Fitting a minibinder to a positively charged face of a MerR regulator

A protein surface rich in arginine and lysine poses an awkward problem. Its charges are comfortable in water, so a binder that covers them has to supply replacement partners, and those partners sit at the ends of long, flexible side chains. The target here, a MerR family transcriptional regulator from Eubacteriales, presents such a surface, with a few hydrophobic groups among the charges.

Target sequence: MRIKEVAEEFGLLPTTLRFYEEKGLTPPVPRDAHGVRDYGEYERGWVKFIKCMRGAGCSIAMLQKYSRLCREGDETVPERLALLKAQYSALEEKERALKESLAVLRGKIDTYDQHLLQLEKKLRDTP

The starting binder, 64 residues long: NKKLTDSQKKFLRSIANILKEKLRKLGFSDDEVEQRAFIVVDRIKRLLKGVDPDDDDDDDDDLQ

Co-folded model of the target and the binder:
Amino acid sequence: MRIKEVAEEFGLLPTTLRFYEEKGLTPPVPRDAHGVRDYGEYERGWVKFIKCMRGAGCSIAMLQKYSRLCREGDETVPERLALLKAQYSALEEKERALKESLAVLRGKIDTYDQHLLQLEKKLRDTP
Amino acid sequence: NKKLTDSQKKFLRSIANILKEKLRKLGFSDDEVEQRAFIVVDRIKRLLKGVDPDDDDDDDDDLQ
Repeated sequence: MRIKEVAEEFGLLPTTLRFYEEKGLTPPVPRDAHGVRDYGEYERGWVKFIKCMRGAGCSIAMLQKYSRLCREGDETVPERLALLKAQYSALEEKERALKESLAVLRGKIDTYDQHLLQLEKKLRDTP
Repeated sequence: NKKLTDSQKKFLRSIANILKEKLRKLGFSDDEVEQRAFIVVDRIKRLLKGVDPDDDDDDDDDLQ
């Protein structure tokens, strides 16, 4: 399958697919007799996986390590699981930080409304 | 069809560095800086080689 068709299938750019291969996120894609990439089911499966993991906030560095470990064999399964757990924990921390930021902003909004109400009261009550 | 000259490779590396610096100043994450710079440079590379950026070619020019 040609890079343009694969990109269309996953809603990506052809340059994004070349980036994935260049960074070692996906395995090397076989070339045909003219040197043009020819994606098989294995490569397309990796593209789908990498797209999913990037959407979940996994860094390029984390996925480079994950992909390398996959190629090293089943003995690395515990380390791959540890990478996934670390990413999950990082997302939990970002969720907590976001909730704290929302609470601060909400407080500022509520205070601003009260300030406007006090100014309006002063204008009505001024002789 | 065309291979890049050494001068063209040097030019592309310079553009990549300049673009990464500007993206960092705009507050993009390290991952976004790398990916966005690669996309722009890859498009320029293909234009210099005379190929469609949305298609593929015999990809043998390495920029580092």

All the structures and changes in binding described here come from prediction, not from experiment.

The binder meets the target with its second helix and an aspartate-rich tail. Along that helix, Asp31 pairs with the target's Arg54, Glu34 with Lys23 and Asp42 with Arg18, while Phe38 rests against the target's Arg18, Phe19 and Glu22. The tail runs past a target loop containing Gly35, Val36 and Arg37. Each design below is made from, and compared with, the best one so far, which we call the reference.

The substitution R46Y gives a better predicted binder. The binder's Arg46, on the second helix, lies against the target's Arg18 and brings its positive charge close to both Arg18 and Arg37. Tyrosine keeps the contact with Arg18 without the charge, so the gain probably comes from relieving repulsion. This design becomes the reference.

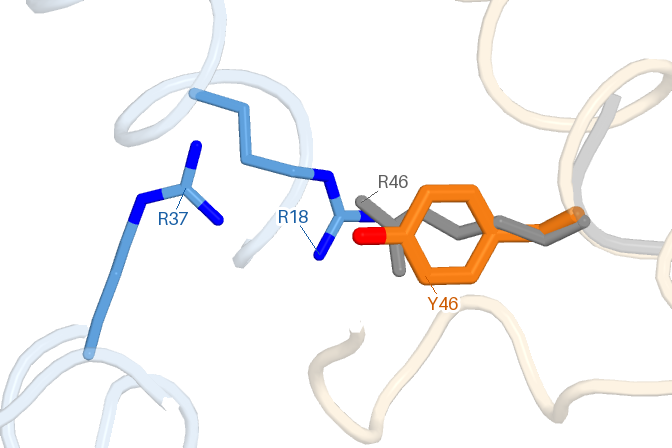
R46Y beside Arg18 and Arg37, with the old side chain in gray, the new one in orange and the target's residues in blue. Dashes in these pictures mark polar contacts in a single prediction; only those that persist from model to model count as bonds in the text.

With D42E, Y46L and D58N together, predicted affinity falls. Glu42 still forms a salt bridge with the target's Arg18, Leu46 still touches it, and Asn58 in the tail adds a hydrogen bond to the backbone of the target's His34. However, the backbones of binder residues 53 and 55 lose their hydrogen bonds to Arg18, and Asp31 loses contact with the target's Ser59. The fit may have shifted, though no single substitution can be blamed.

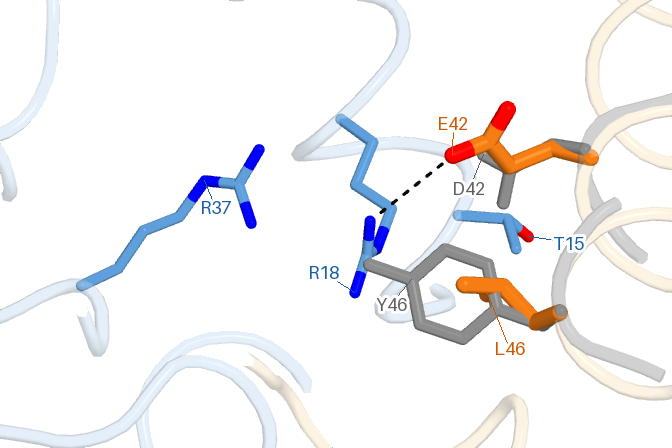
D42E and Y46L, with the target's Thr15, Arg18 and Arg37.

Combining D31Y, I39L and D42N, all on the second helix, ranks far worse, and the binder has no reliably predicted position on the target. In the reference, Asp31 pairs with Arg54, touches Ser59 and Ile60, and accepts a hydrogen bond from the Ile60 backbone. Ile39 only grazes Thr15, and Asp42 pairs with Arg18. Removing two salt-bridging carboxylates at once is a plausible cause.

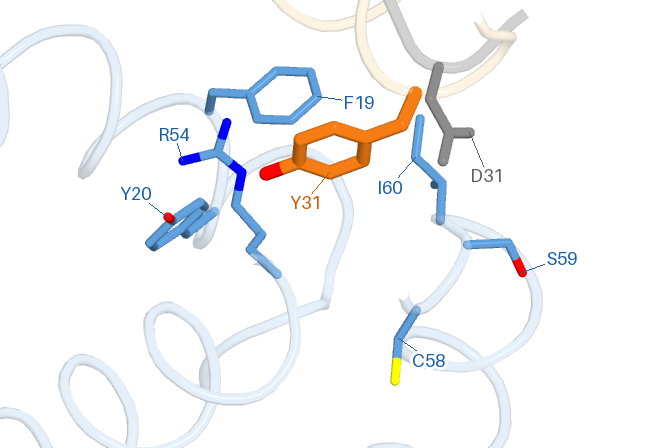
D31Y, with target residues including Arg54, Ser59 and Ile60.

In the tail, D56Y is predicted to weaken binding. Asp56 nestles against the target's Ile3, Val36 and Arg37, engaging both the charge and the backbone of Arg37. Tyrosine gives all this up and merely brushes Arg18. The tail rearranges: Asp57 takes over the Ile3 contact and the backbone hydrogen bond, and Asp55 reaches the target's Lys4, but Asp55 loses Arg18 and Asp59 loses Arg37. Neighboring aspartates seem able to compensate only in part.

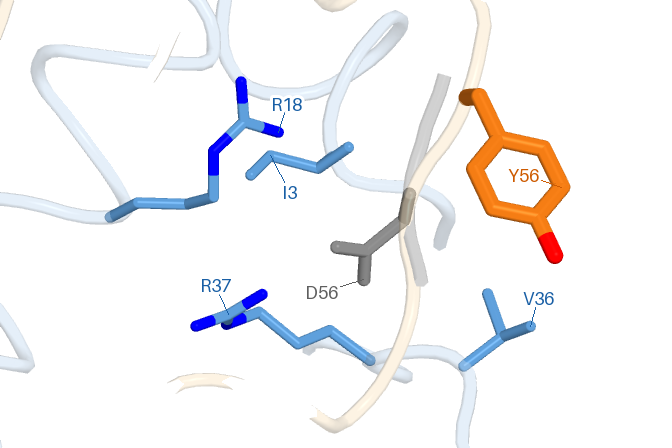
D56Y among the target's Ile3, Arg18, Val36 and Arg37.

Predicted affinity is far lower with D42W, and no convincing complex emerges. Asp42 sits against the target's Thr15 and Arg18, offering a negative charge on a short side chain. Tryptophan removes the salt bridge and likely needs more room than this spot provides.

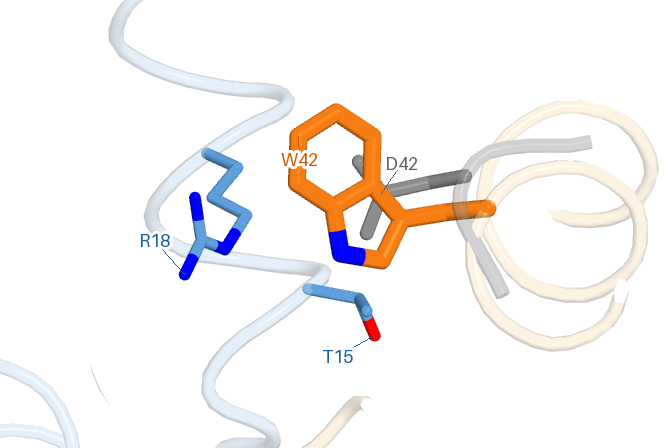
D42W next to the target's Thr15 and Arg18.

D42Y, at the same position, also ranks far worse and leaves the binder's placement uncertain. Tyrosine can form hydrogen bonds, but it cannot replace the charge that paired with Arg18. An aromatic ring that suits position 46, one helical turn away and beside the same arginine, evidently does not suit position 42.

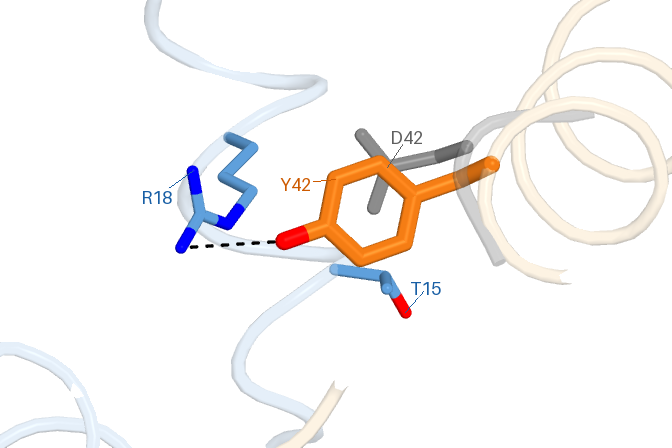
D42Y next to the target's Thr15 and Arg18.

The design carrying D31Y, P53V and D58T is a much poorer predicted binder, again without a dependable model of the complex. In the reference, the Pro53 backbone accepts a hydrogen bond from the target's Arg18, and Asp58 only skims Gly35. Tyr31 has now appeared in two such designs, which casts suspicion on losing the Arg54 salt bridge, but both contain other changes.

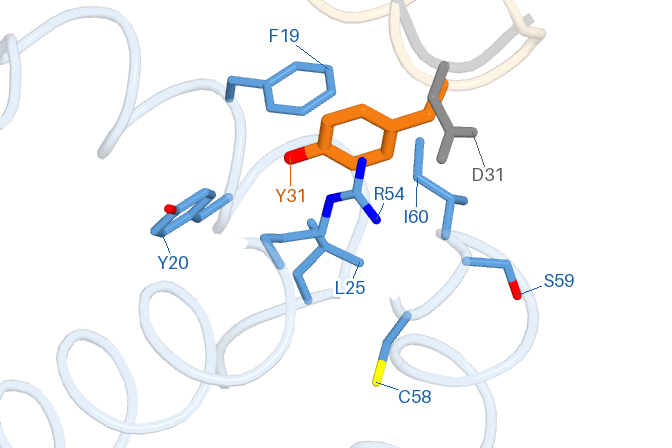
D31Y, with nearby target residues including Phe19, Arg54 and Ile60.

Predicted affinity drops sharply with E34K. The binder's Glu34 lies against the target's Phe19 and forms a salt bridge with Lys23. Lysine hardly reaches Phe19 and offers a positive charge where Lys23 had a negative partner, which probably explains much of the loss. Farther away, Asp59 in the tail also loses its salt bridges to the target's Arg31 and Arg37.

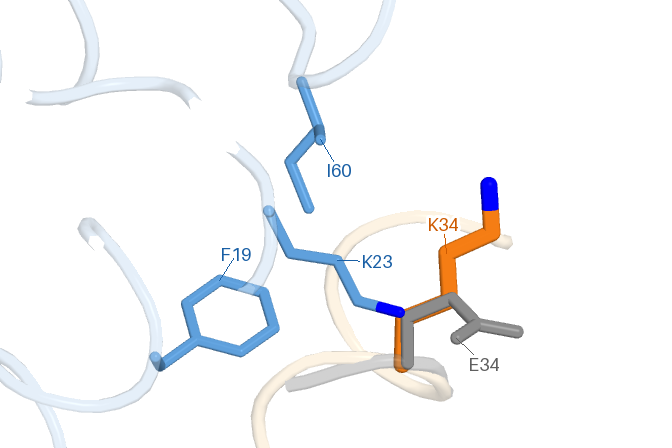
E34K near the target's Phe19, Lys23 and Ile60.

Together, N1S, A16R and D55E are predicted to strengthen binding. Binder positions 1 and 16 make no lasting contact with the target before or after. Glu55 keeps the backbone hydrogen bond to Arg18 and, being one carbon longer than aspartate, also reaches the target's Lys4. Tyr46 gains a hydrogen bond to Arg18, while Asp57 and Asp60 engage the target's Arg31 as Asp59 lets go of Arg31 and Arg37. The Lys4 salt bridge is an appealing explanation, although it is not tested alone. All three substitutions enter the reference.

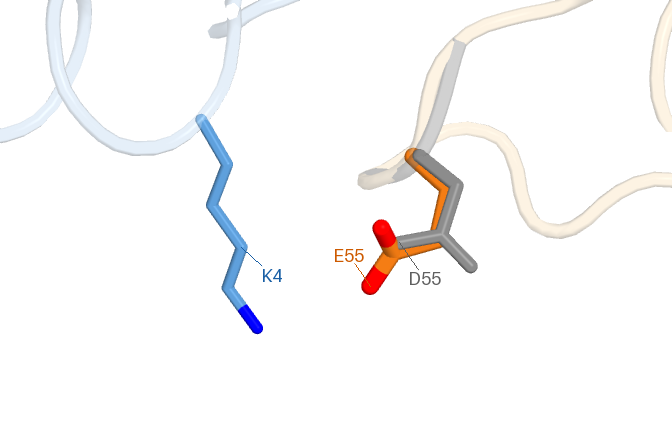
D55E and the target's Lys4.

A design with D42Q, Y46S and D60E ranks much worse. Neutral Gln42 loses the salt bridge to Arg18 and makes only glancing contact with it and Thr15. Ser46 no longer holds Arg18 as the tyrosine did, and Glu60 keeps neither of Asp60's salt bridges to Arg31 and Arg37. New contacts from Ile39 to the target's Leu13 and from Asp57 to Arg18 apparently cannot make up for these losses.

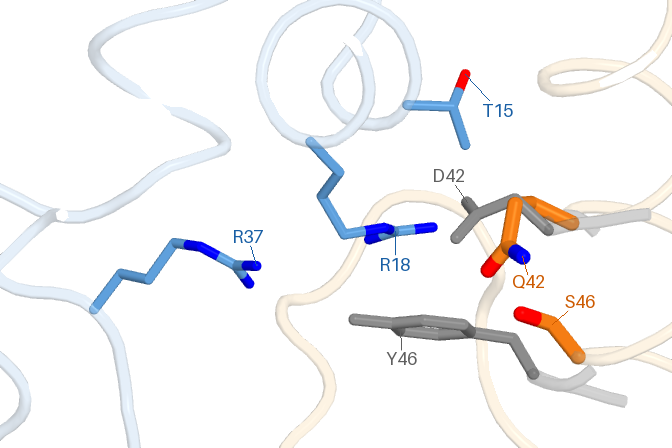
D42Q and Y46S, with the target's Thr15, Arg18 and Arg37.

Predicted affinity rises with I39M and D58P. On the helix, Met39 settles against the target's Thr15, which isoleucine scarcely reached. In the tail, Pro58 lies against the target's Gly35 just as aspartate did. Methionine's longer, flexible chain may fill a gap, and proline may stiffen the tail at a position that had no salt bridge to lose. Either or both could be responsible, and the pair is carried forward in the new reference.

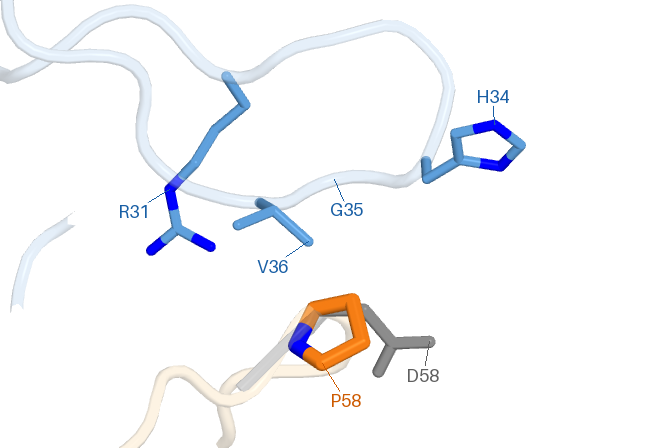
D58P beside the target's Arg31, His34, Gly35 and Val36.

Pairing F38D with D42N makes a far poorer predicted binder, with no well-defined placement. Phe38 spreads its ring across the target's Arg18, Phe19 and Glu22, while Asp42 pairs with Arg18 and, in this reference, hydrogen-bonds to Thr15. Aspartate at 38 would cover less surface and bring a like charge near Glu22. Asparagine at 42 keeps aspartate's size but lacks its charge.

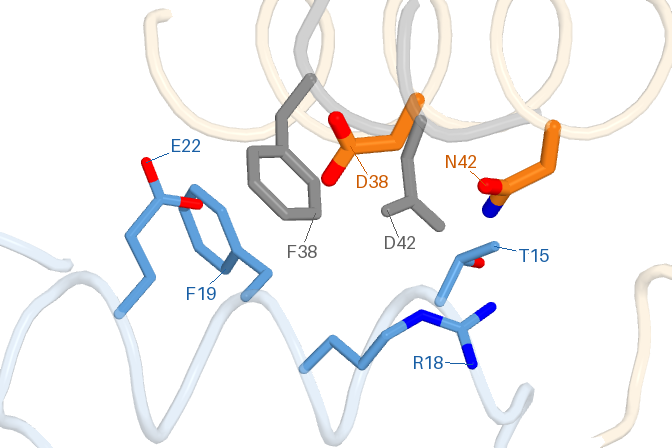
F38D and D42N, with the target's Thr15, Arg18, Phe19 and Glu22.

The combination of F38D, E55L and P58D is likewise predicted to weaken binding greatly, and its complex cannot be modelled with confidence. Asp42 is intact this time, but the ring at 38 is gone, leucine cannot pair with Lys4, and position 58 reverts to aspartate. F38D is common to this design and the previous one, suggesting, without proving, that the ring matters.

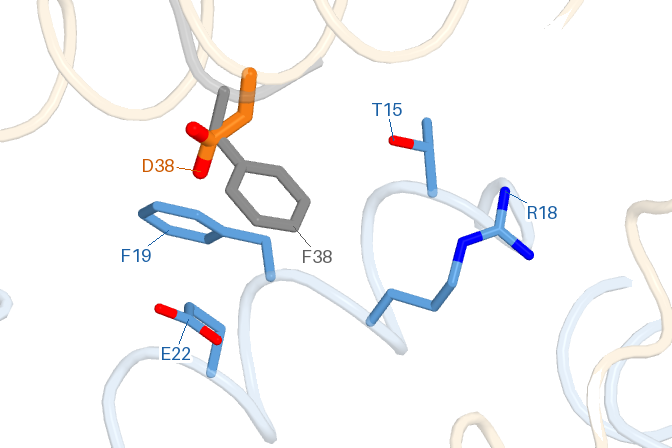
F38D near the target's Thr15, Arg18, Phe19 and Glu22, with the variant laid onto the earlier design's pose.

With D31S, D42E and E55L, predicted affinity is much lower. Ser31 keeps its contact and backbone hydrogen bond with the target's Ile60 but loses Arg54 and Ser59. Glu42 retains the Arg18 salt bridge without the hydrogen bond to Thr15. Leu55 gives up both the Lys4 salt bridge and the backbone hydrogen bond to Arg18. These partial losses across the interface may well add up.

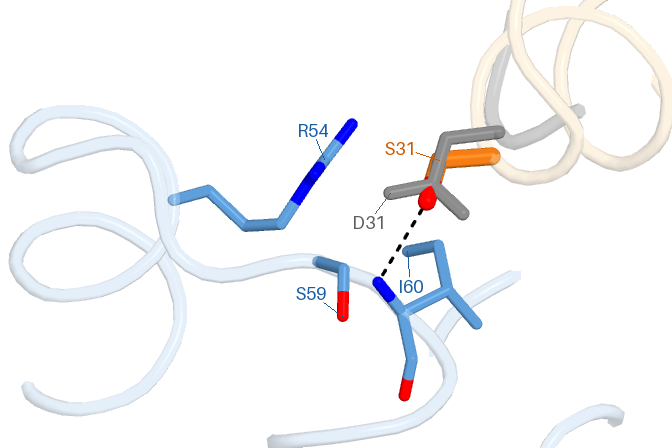
D31S with the target's Arg54, Ser59 and Ile60.

Q8N and V51L leave predicted affinity about the same. Position 8 is in the binder's first helix and position 51 is in the loop after the second. Neither holds on to the target with the old or new side chain, and the reference stays as it is.

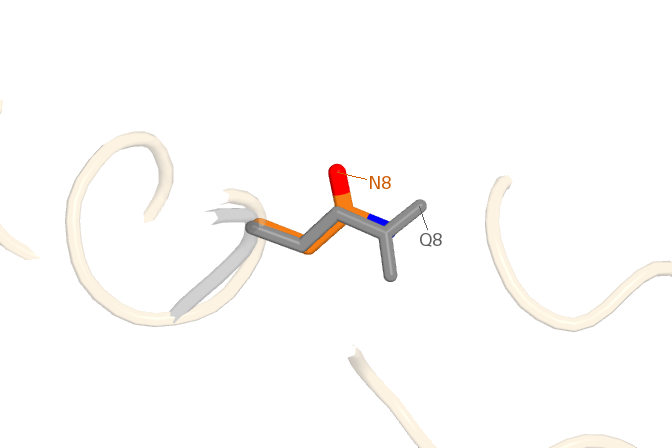
Q8N, with no target residue close enough to be drawn.

A design with S7A, L47A and Q64N ranks about level with the reference and is not kept. Helical positions 7 and 47 stay clear of the target. Asn64, at the tip of the tail, gains a hydrogen bond to the target's Glu22, and Asp31 lies more closely against Arg54. These added contacts bring no clear predicted benefit, perhaps because tethering a flexible chain end has its own cost.

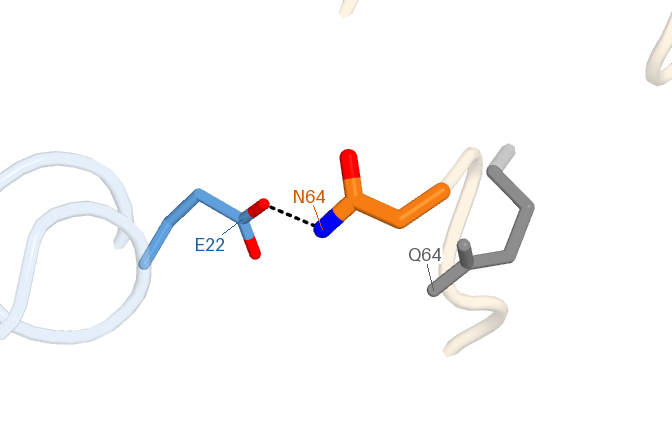
Q64N and the target's Glu22.

Predicted affinity is essentially unchanged by D6E and S14R. Both sit in the binder's first helix, with no persistent target contact before or after. Asp31 again gains some contact with Arg54, but the reference is retained.

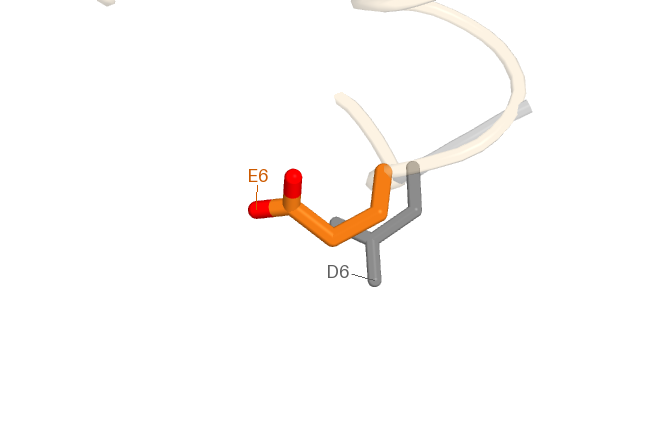
D6E, with no target residue near enough to be drawn.

The best design overall carries N1S, A16R, I39M, R46Y, D55E and D58P. It ranks far better than the starting binder, and its interface is predicted with confidence.

Its sequence: SKKLTDSQKKFLRSIRNILKEKLRKLGFSDDEVEQRAFMVVDRIKYLLKGVDPDEDDPDDDDLQ

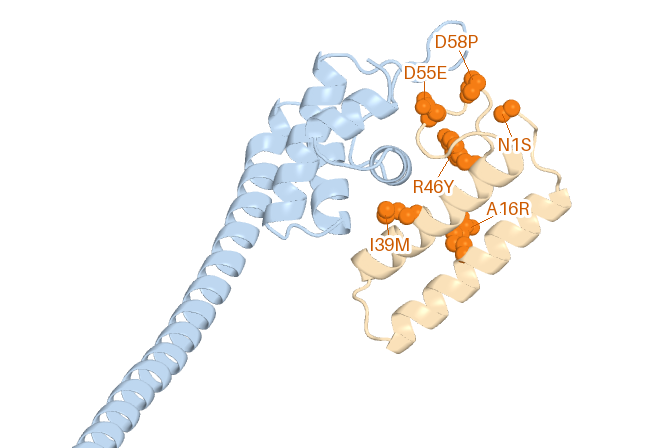
The whole final complex, with the target in pale blue, the binder in pale orange and the side chains that differ from the start as orange spheres.

For this target, the predictions favor a helix that places carboxylates opposite particular positive charges: Asp31 at the target's Arg54, Glu34 at Lys23, and Asp42 at Arg18 and Thr15. Single substitutions support positions 34 and 42 directly, whereas the case for 31 rests on combined changes. The target's Arg18 is the hub, surrounded by the binder's Phe38, Asp42, Tyr46 and tail backbone. The favored designs keep an aromatic ring at 38 and an uncharged tyrosine at 46. Methionine at 39 fits against Thr15, though it shares any credit with proline at 58.

In the tail, the predictions favor aspartate at 56 against the target's Arg37 and, more tentatively, glutamate at 55 for Lys4 and aspartate at 60 for Arg31 and Arg37. They argue against positive charge at 34 or 46 and against bulky aromatics at 42 or 56. Even replacements for Asp42 that keep its charge or its size appear only in poorer predicted binders, so the safest choice there is a side chain that is both short and acidic.